# A minibinder for an actinomycete OST-HTH/LOTUS domain

The binder covers a surface of helices, short strands and loops on an OST-HTH/LOTUS domain-containing protein from Actinomycetes. Nonpolar patches there lie among exposed backbone and several lysines and arginines.

Target: MGITEKPDPRRSAAELKQDTGLVTLLRSAVDATSDEDGWAPLAAVGNIILKRRPDFDARNYGYPKLSGLIEATTLFQVDRCSVGAGKPAVVYVLDDRQRTEPGLRAGQ

Starting design, 69 residues: RSEVKYVEDMKEFFENALEYTGSVEEALEIMKQIFDDELFKNVEDSDDDDEFTKALKEFLKEIKKLKKK

Co-folded model of the target and the binder:
């Protein structure tokens, strides 16, 4: 369907995962900022990224938002939590490797 | 976690971005990569007194001072 013109120059999940520098940066930033459950506030993740790679820009990967880039890697879960009526969502990020899967028996 | 903690993280991010870029305008562009524009549109007109809204309003006031029209 050609109705939506979305020829975005964004990198695919495979291309992003091959960028080991990007993956390491994202994982270390989440690890440095995660709570006991592994969830990290996106603002805090952004802080670590900025401190370590001041020239980092999600738009260089084709994503206008850091959360969109993080989702595109498929290595993280992004949760947009409502904090009240009429308020913007607060965004949290979880590294899927640190996720406690409810289906630990999923390998049945 | 805490709504106020999230706003404090936003302020820290902005301060670090401003320190790196030396420009309020550039720091705000970086902020927009992380936060929805809705954060900035509705809060100034809100009558809510909760901690999240208060913290965000103060943050936006600080940014406006730094921008200088």
């Amino acid at each position: 369907m050609g109705i939506t013109e979305k020829p975005d120059p964004r990198r695919s999940a495979a291309e992003l995962k091959q960028d080991t520098g990007l993956v390491t940066l994202l994982r270390s930033a989440v690890d440095a900022t995660s709570d006991e459950d592994g969830w990290a506030p996106l603002a805090a993740v952004g802080n670590i990224i900025l401190k370590r790679r001041p020239d980092f820009d999600a738009r260089n990967y084709g994503y206008p938002k850091l959360s969109g880039l993080i989702e595109a890697t498929t290595l993280f879960q992004v949760d947009r939590c409502s904090v009240g009526a009429g308020k913007p969502a607060v965004v949290y990020v979880l590294d899927d490797r640190q996720r406690t899967e409810p289906g630990l028996r999923a390998g049945q | 976690r805490s709504e106020v903690k999230y706003v404090e993280d936003m302020k820290e991010f902005f301060e670090n971005a401003l320190e790196y870029t030396g420009s309020v305008e550039e720091a705000l562009e970086i902020m927009k990569q992380i936060f929805d524009d809705e954060l900035f549109k509705n809060v100034e007109d809100s009558d809510d007194d909760d901690e999240f809204t208060k913290a965000l309003k103060e943050f936006l006031k600080e940014i406006k001072k730094l921008k200088k029209k």

All structures and changes in binding described here are computational predictions, not measurements. Each variant is made from the best design so far, called the reference, and compared with it.

## Helix 2, helix 1 and the acidic loop

I34T changes a residue in the binder's helix 2 that rests against target L42 and L66. Predicted binding is stronger, and the variant becomes the reference. Threonine keeps the L66 contact and gives up L42, while binder Y6 gains a hydrogen bond to the backbone of target V91. A smaller side chain may let the binder settle more closely.

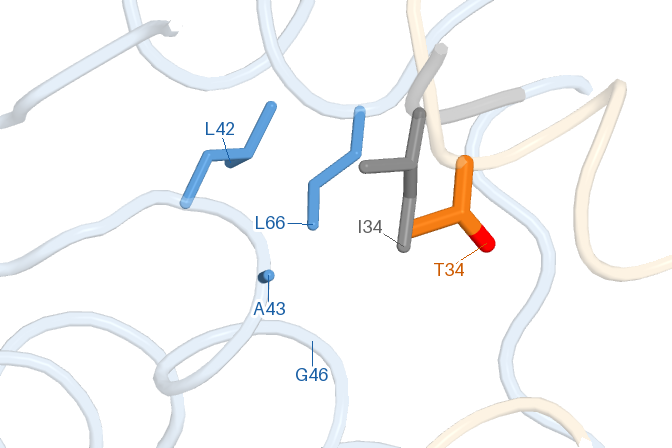
I34T near target L42, A43, G46 and L66, with the old side chain gray, the new one orange and target residues blue. Dashes in these pictures mark polar contacts in a single prediction; some don't hold up in repeat predictions, and the text doesn't count them.

E12D and D47S come together. Binder E12, in helix 1, lies against target N47 and forms a salt bridge with K51, while binder D47, in the loop after helix 2, pairs with target K87. The pair weakens predicted binding. Neither new residue keeps a steady contact, although binder D48 takes over at K87. Shorter reach and lost charge are both plausible causes.

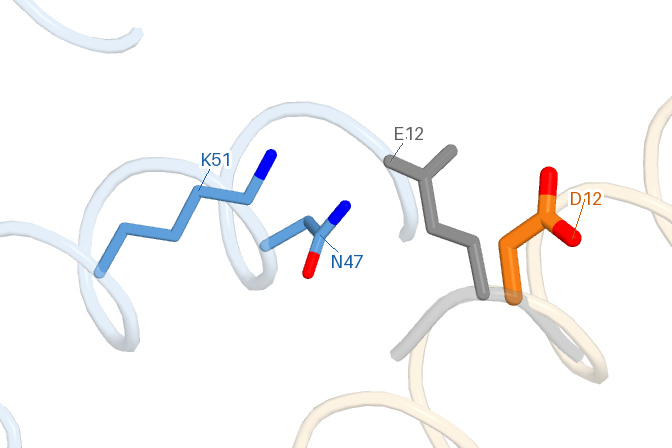
E12D beside target N47 and K51.

D37E and E38A alter the same loop. Binder D37 forms a salt bridge with target K65, and binder E38 sits against target P88 and A89, hydrogen bonding to the A89 backbone. Predicted binding is again weaker. The longer E37 only grazes K65, and alanine retains just P88. Either loss could be responsible, but keeping a negative charge at 37 does not preserve the salt bridge.

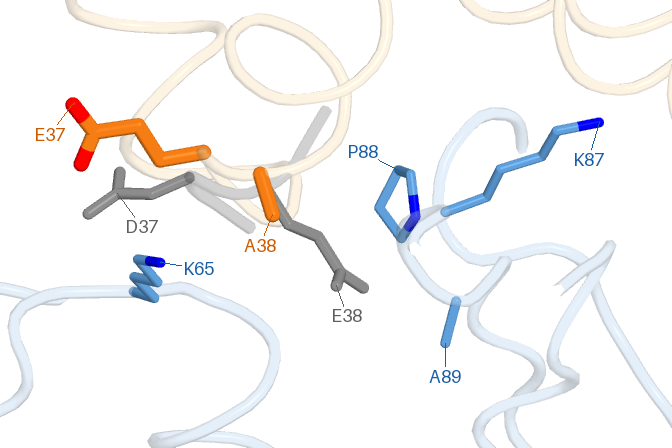
D37E and E38A with target K65, K87, P88 and A89.

Q33N is paired with S46L. Binder Q33, in helix 2, contacts target R59 and makes a backbone hydrogen bond with L66; binder S46, in the loop, only brushes target G86. Predicted binding is much stronger, and both substitutions enter the reference. N33 stays against R59, the backbone bond passes to binder T34, and leucine meets target P88. Binder F35 also reaches target L42, and binder T53 hydrogen bonds to target K87. Covering the proline ring may help, though neither substitution can be credited alone.

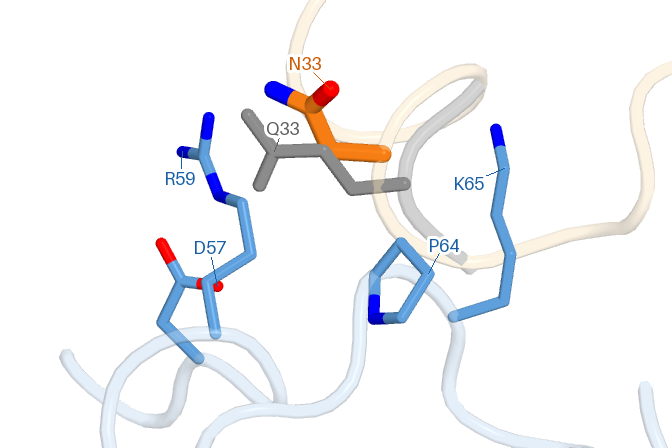
Q33N among target D57, R59, P64 and K65.

## The target's P88 loop and N47 helix

L39Q replaces a binder loop leucine that has only glancing contact with target P88 and A89. Predicted binding becomes much weaker. Glutamine reaches target V91, but the salt bridge between binder R1 and target D79 disappears. The leucine may matter more for supporting the binder's loop than for touching the target.

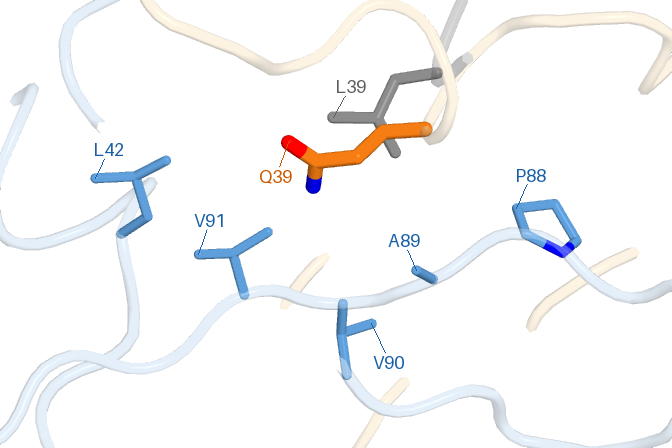
L39Q near target L42 and P88 through V91.

E12A and L39V shorten two binder residues, the glutamate at target N47 and K51 and the leucine beside target P88 and A89. The result is much weaker predicted binding. Alanine loses the salt bridge and scarcely reaches N47, while valine remains as marginal as leucine. The cost could lie in the lost charge pair, in poorer packing within the loop, or in both.

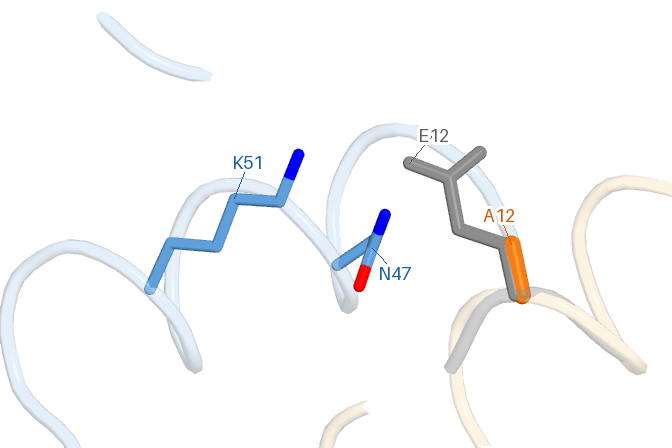
E12A next to target N47 and K51.

E12Y revisits the partner of target N47 and K51, together with T53K, which replaces the helix 3 threonine hydrogen bonded to target K87. Predicted binding is far weaker. Tyrosine lies against N47 but cannot form the K51 salt bridge, K53 finds no steady partner, and binder E38 loses its bond to target A89. Removing an acid and adding a base probably suits this lysine-rich surface poorly.

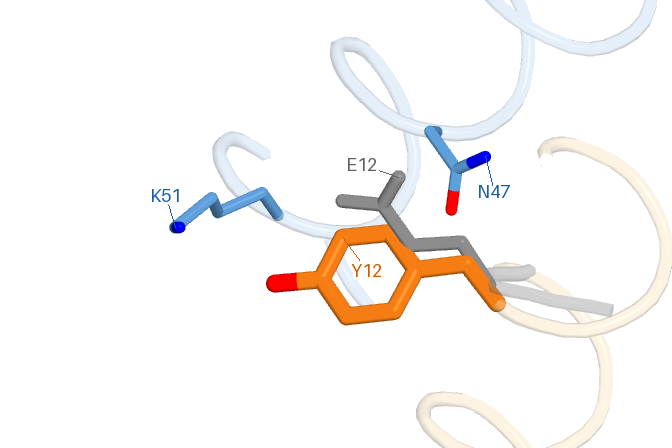
E12Y alongside target N47 and K51.

## The binder's N-terminus and the loop after helix 2

R1M replaces the binder's first residue, which lies against target W39 and Y92 and forms a salt bridge with D79. Predicted binding weakens. Methionine makes no lasting contact. Arginine probably fits because it can lie along aromatic rings while its charged tip meets the acid, whereas methionine offers only the nonpolar part.

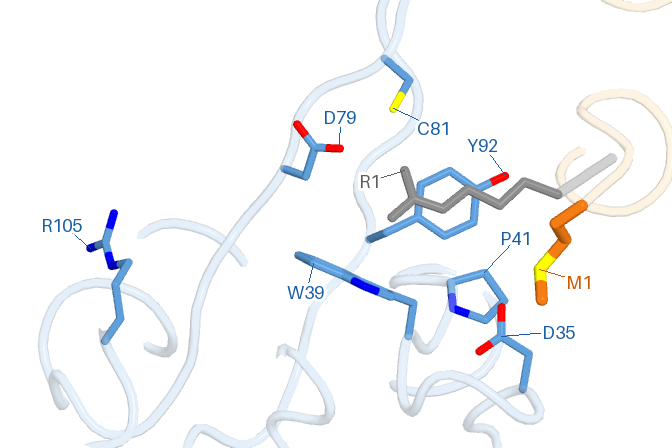
R1M near target W39, D79 and Y92.

F35N removes a binder loop ring that covers target L42, A43 and G46, at a residue that also makes a backbone hydrogen bond with target K65. This variant has weaker predicted binding. Asparagine only skims target L42, K65 and S67, and binder E12 loses its contacts. A small amide is probably poor cover for this nonpolar patch.

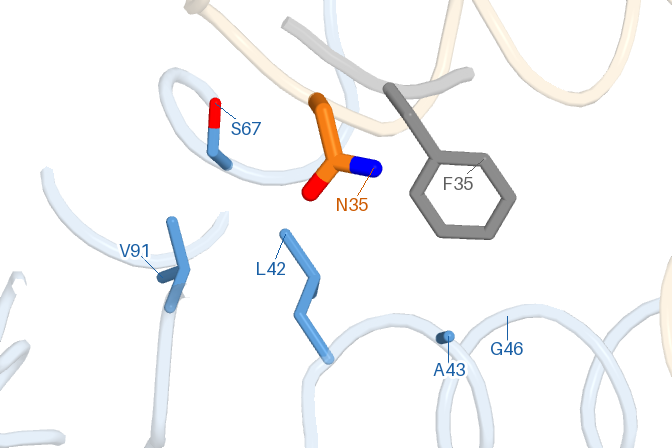
F35N with target L42, A43, G46, S67 and V91.

K32R and L39M are both conservative. Binder K32, in helix 2, makes a backbone hydrogen bond with target K65, and L39 sits at the fringe of target P88 and A89. Together they weaken predicted binding. Arginine keeps the bond and methionine meets P88 more fully, while binder F35 loses target L42. These contacts give no clear explanation, and either substitution could be the cause.

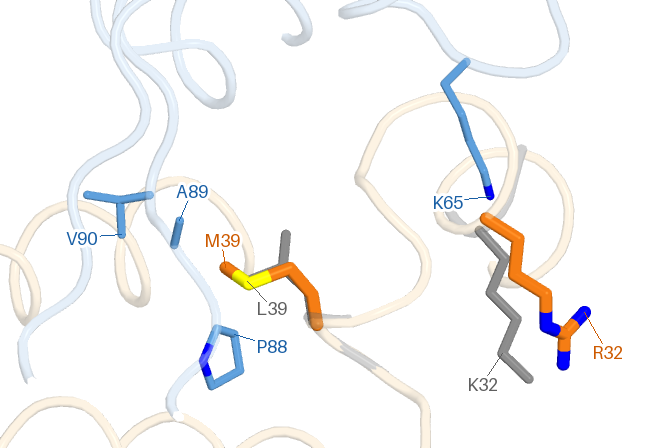
K32R and L39M with target K65, P88, A89 and V90.

## Helix 1 on the target's strands

E3Y changes a helix 1 glutamate that lies against target V83 and V90. Predicted binding strengthens, and the tyrosine is carried forward in the new reference. Its ring keeps both valines and extends to target C81 and S82. A broad aromatic face probably suits this largely nonpolar patch better than a carboxylate does.

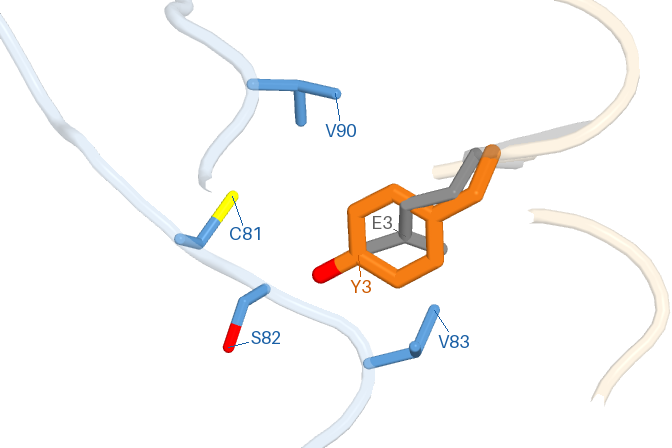
E3Y against target C81, S82, V83 and V90.

One helical turn along, Y6R replaces a binder tyrosine that contacts target P41, A43, V90 and Y92 and hydrogen bonds to the V91 backbone. Predicted binding is much weaker. The modelled pose is too uncertain to assign contacts to the arginine. A flexible, charged chain is plausibly a poor substitute for a ring in these nonpolar surroundings.

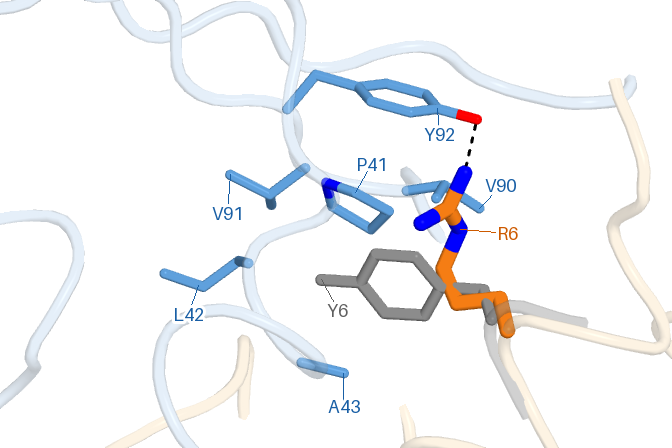
Y6R among target P41 through A43 and V90 through Y92.

## Around target K65 and L66

N33T changes the helix 2 residue resting on target R59. Predicted binding is essentially unchanged, and the reference keeps asparagine. Threonine holds the R59 contact and takes over the backbone bond with target L66 from binder T34, while binder E29 pairs with R59. The position appears to accept either small polar residue.

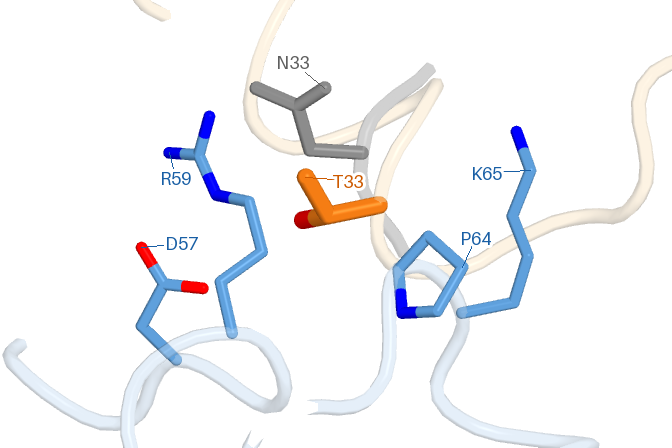
N33T near target D57, R59, P64 and K65.

D37Y puts a ring in place of the binder loop aspartate that pairs with target K65. Much weaker predicted binding follows. Tyrosine loses the salt bridge and makes only faint contact with target P88. Since glutamate also failed to hold K65, the site probably needs both the charge and the short reach of aspartate.

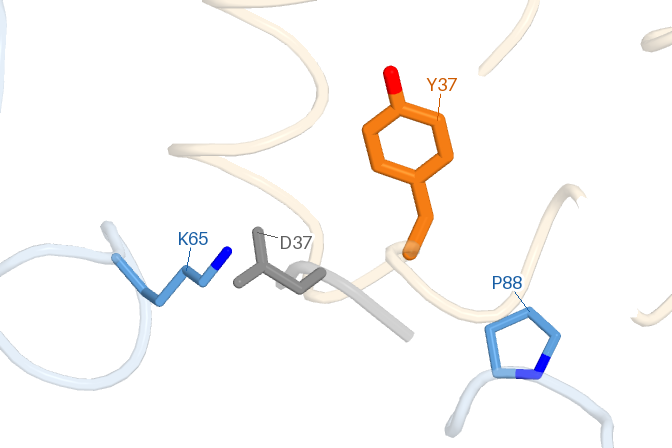
D37Y with target K65 and P88.

Y6L and D37S combine changes to the binder tyrosine at target P41, A43 and V90 through Y92 and to the partner of target K65. Predicted binding is far weaker. Leucine keeps only V90 and cannot make the hydrogen bond to V91, and serine hardly reaches K65. Their shares cannot be separated, but nonpolar character alone does not reproduce the tyrosine's contacts.

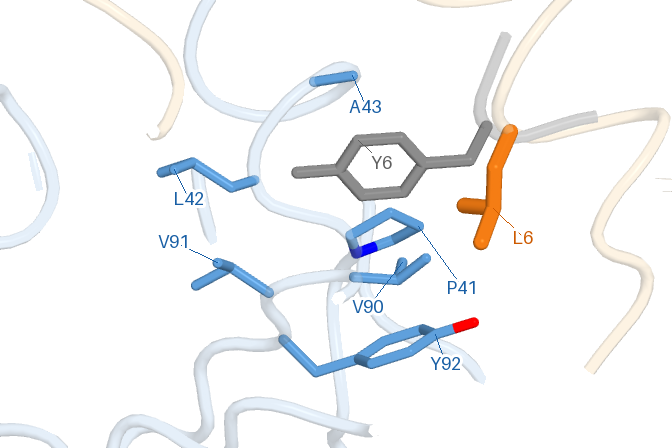
Y6L among target P41 through A43 and V90 through Y92.

T34L enlarges the helix 2 threonine, which touches target L66 and shares a backbone hydrogen bond with it. Predicted binding turns out much weaker. Leucine still meets L66, but the backbone bond moves to binder N33, and binder Y3, Y6 and D9 each lose contact with part of the target. Threonine now outperforms both isoleucine and leucine, which suggests that extra bulk here shifts how the binder sits.

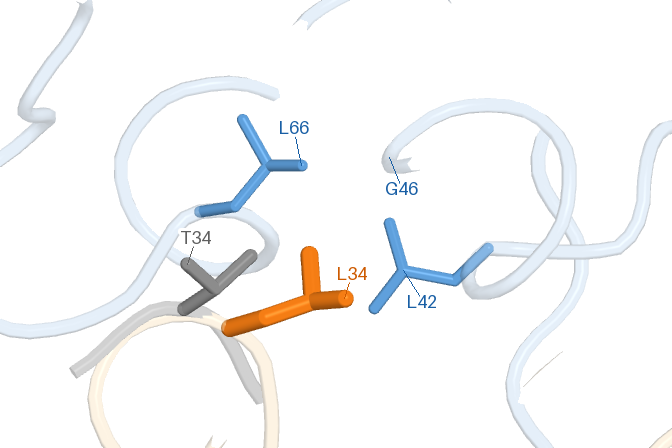
T34L beside target L42, G46 and L66.

## Helix 3 and the middle of helix 1

F52D replaces the helix 3 phenylalanine lying across target V83, P88 and V90. It makes predicted binding much weaker. Aspartate retains only a trace of contact with V83, and binder Y3 loses target C81 and S82. Although target K87 is nearby, this spot seems to need nonpolar cover rather than another acid.

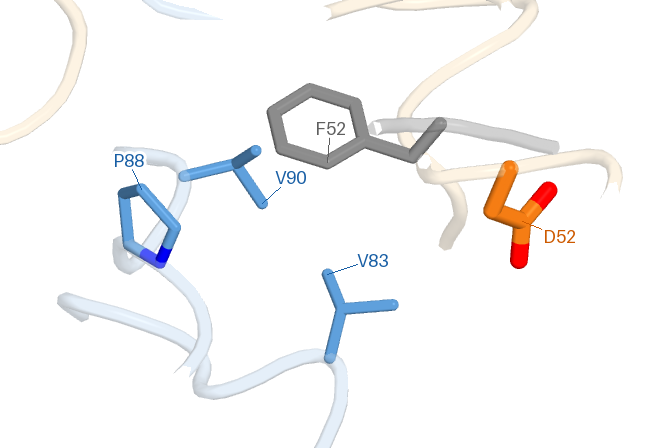
F52D with target V83, P88 and V90.

D9N removes the charge from a helix 1 residue that contacts target A43 and A44 and makes a backbone hydrogen bond with N47. Predicted binding stays about the same, so the reference keeps aspartate. Asparagine holds both alanines, suggesting that shape counts for more than charge here. The N47 bond goes, as do binder E12's contacts with target N47 and K51, so the K51 salt bridge may not be essential.

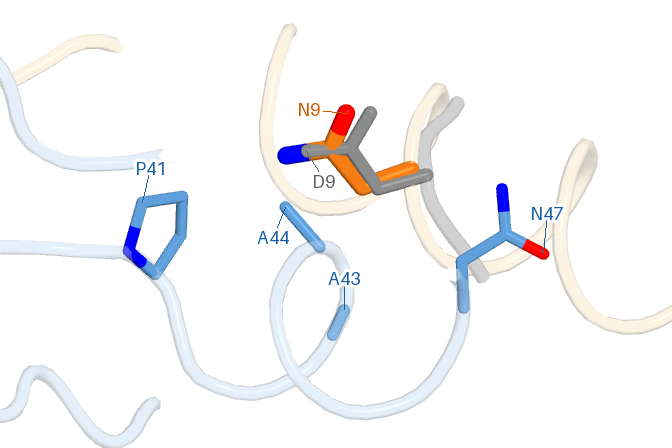
D9N near target P41, A43, A44 and N47.

## What the target wants

The best design carries E3Y, Q33N, I34T and S46L. Its modelled interface is confident, and its predicted binding is much stronger than that of the starting design.

Final design: RSYVKYVEDMKEFFENALEYTGSVEEALEIMKNTFDDELFKNVEDLDDDDEFTKALKEFLKEIKKLKKK

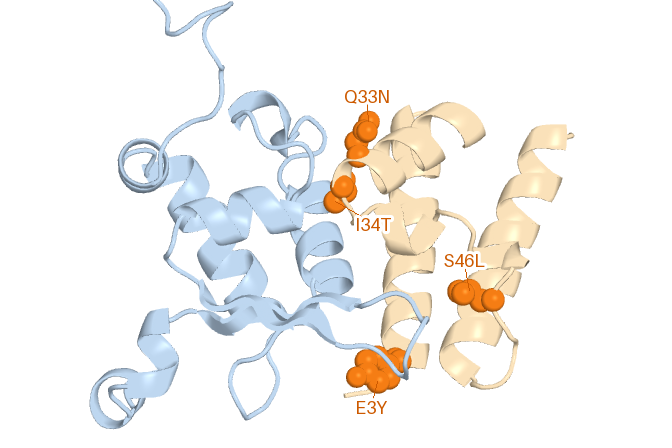
The whole final complex, with the target pale blue, the binder pale orange and side chains that differ from the start as orange spheres.

The predictions favor aromatic residues over the target's nonpolar patches. Binder Y3 and F52 share target V83 and V90, binder Y6 spans target P41 to Y92 while bonding to the V91 backbone, and binder F35 covers target L42 and A43. Beside target L66 and R59, they favor small polar residues: threonine at binder position 34, and asparagine or threonine at 33. Leucine is preferred at 39. It also appears useful at 46, against target P88, though that evidence comes only with Q33N.

Among charges, the clearest preferences are binder R1 at target D79 and binder D37 at target K65. Binder E12, E38, D47 and T53 are reasonable to keep, but each was changed only alongside another residue. Binder position 9 accepts aspartate or asparagine.

The predictions argue against trading the interface rings for charged or small polar residues, adding bulk at binder position 34, putting glutamine at 39, or removing acids from beside the target's lysines.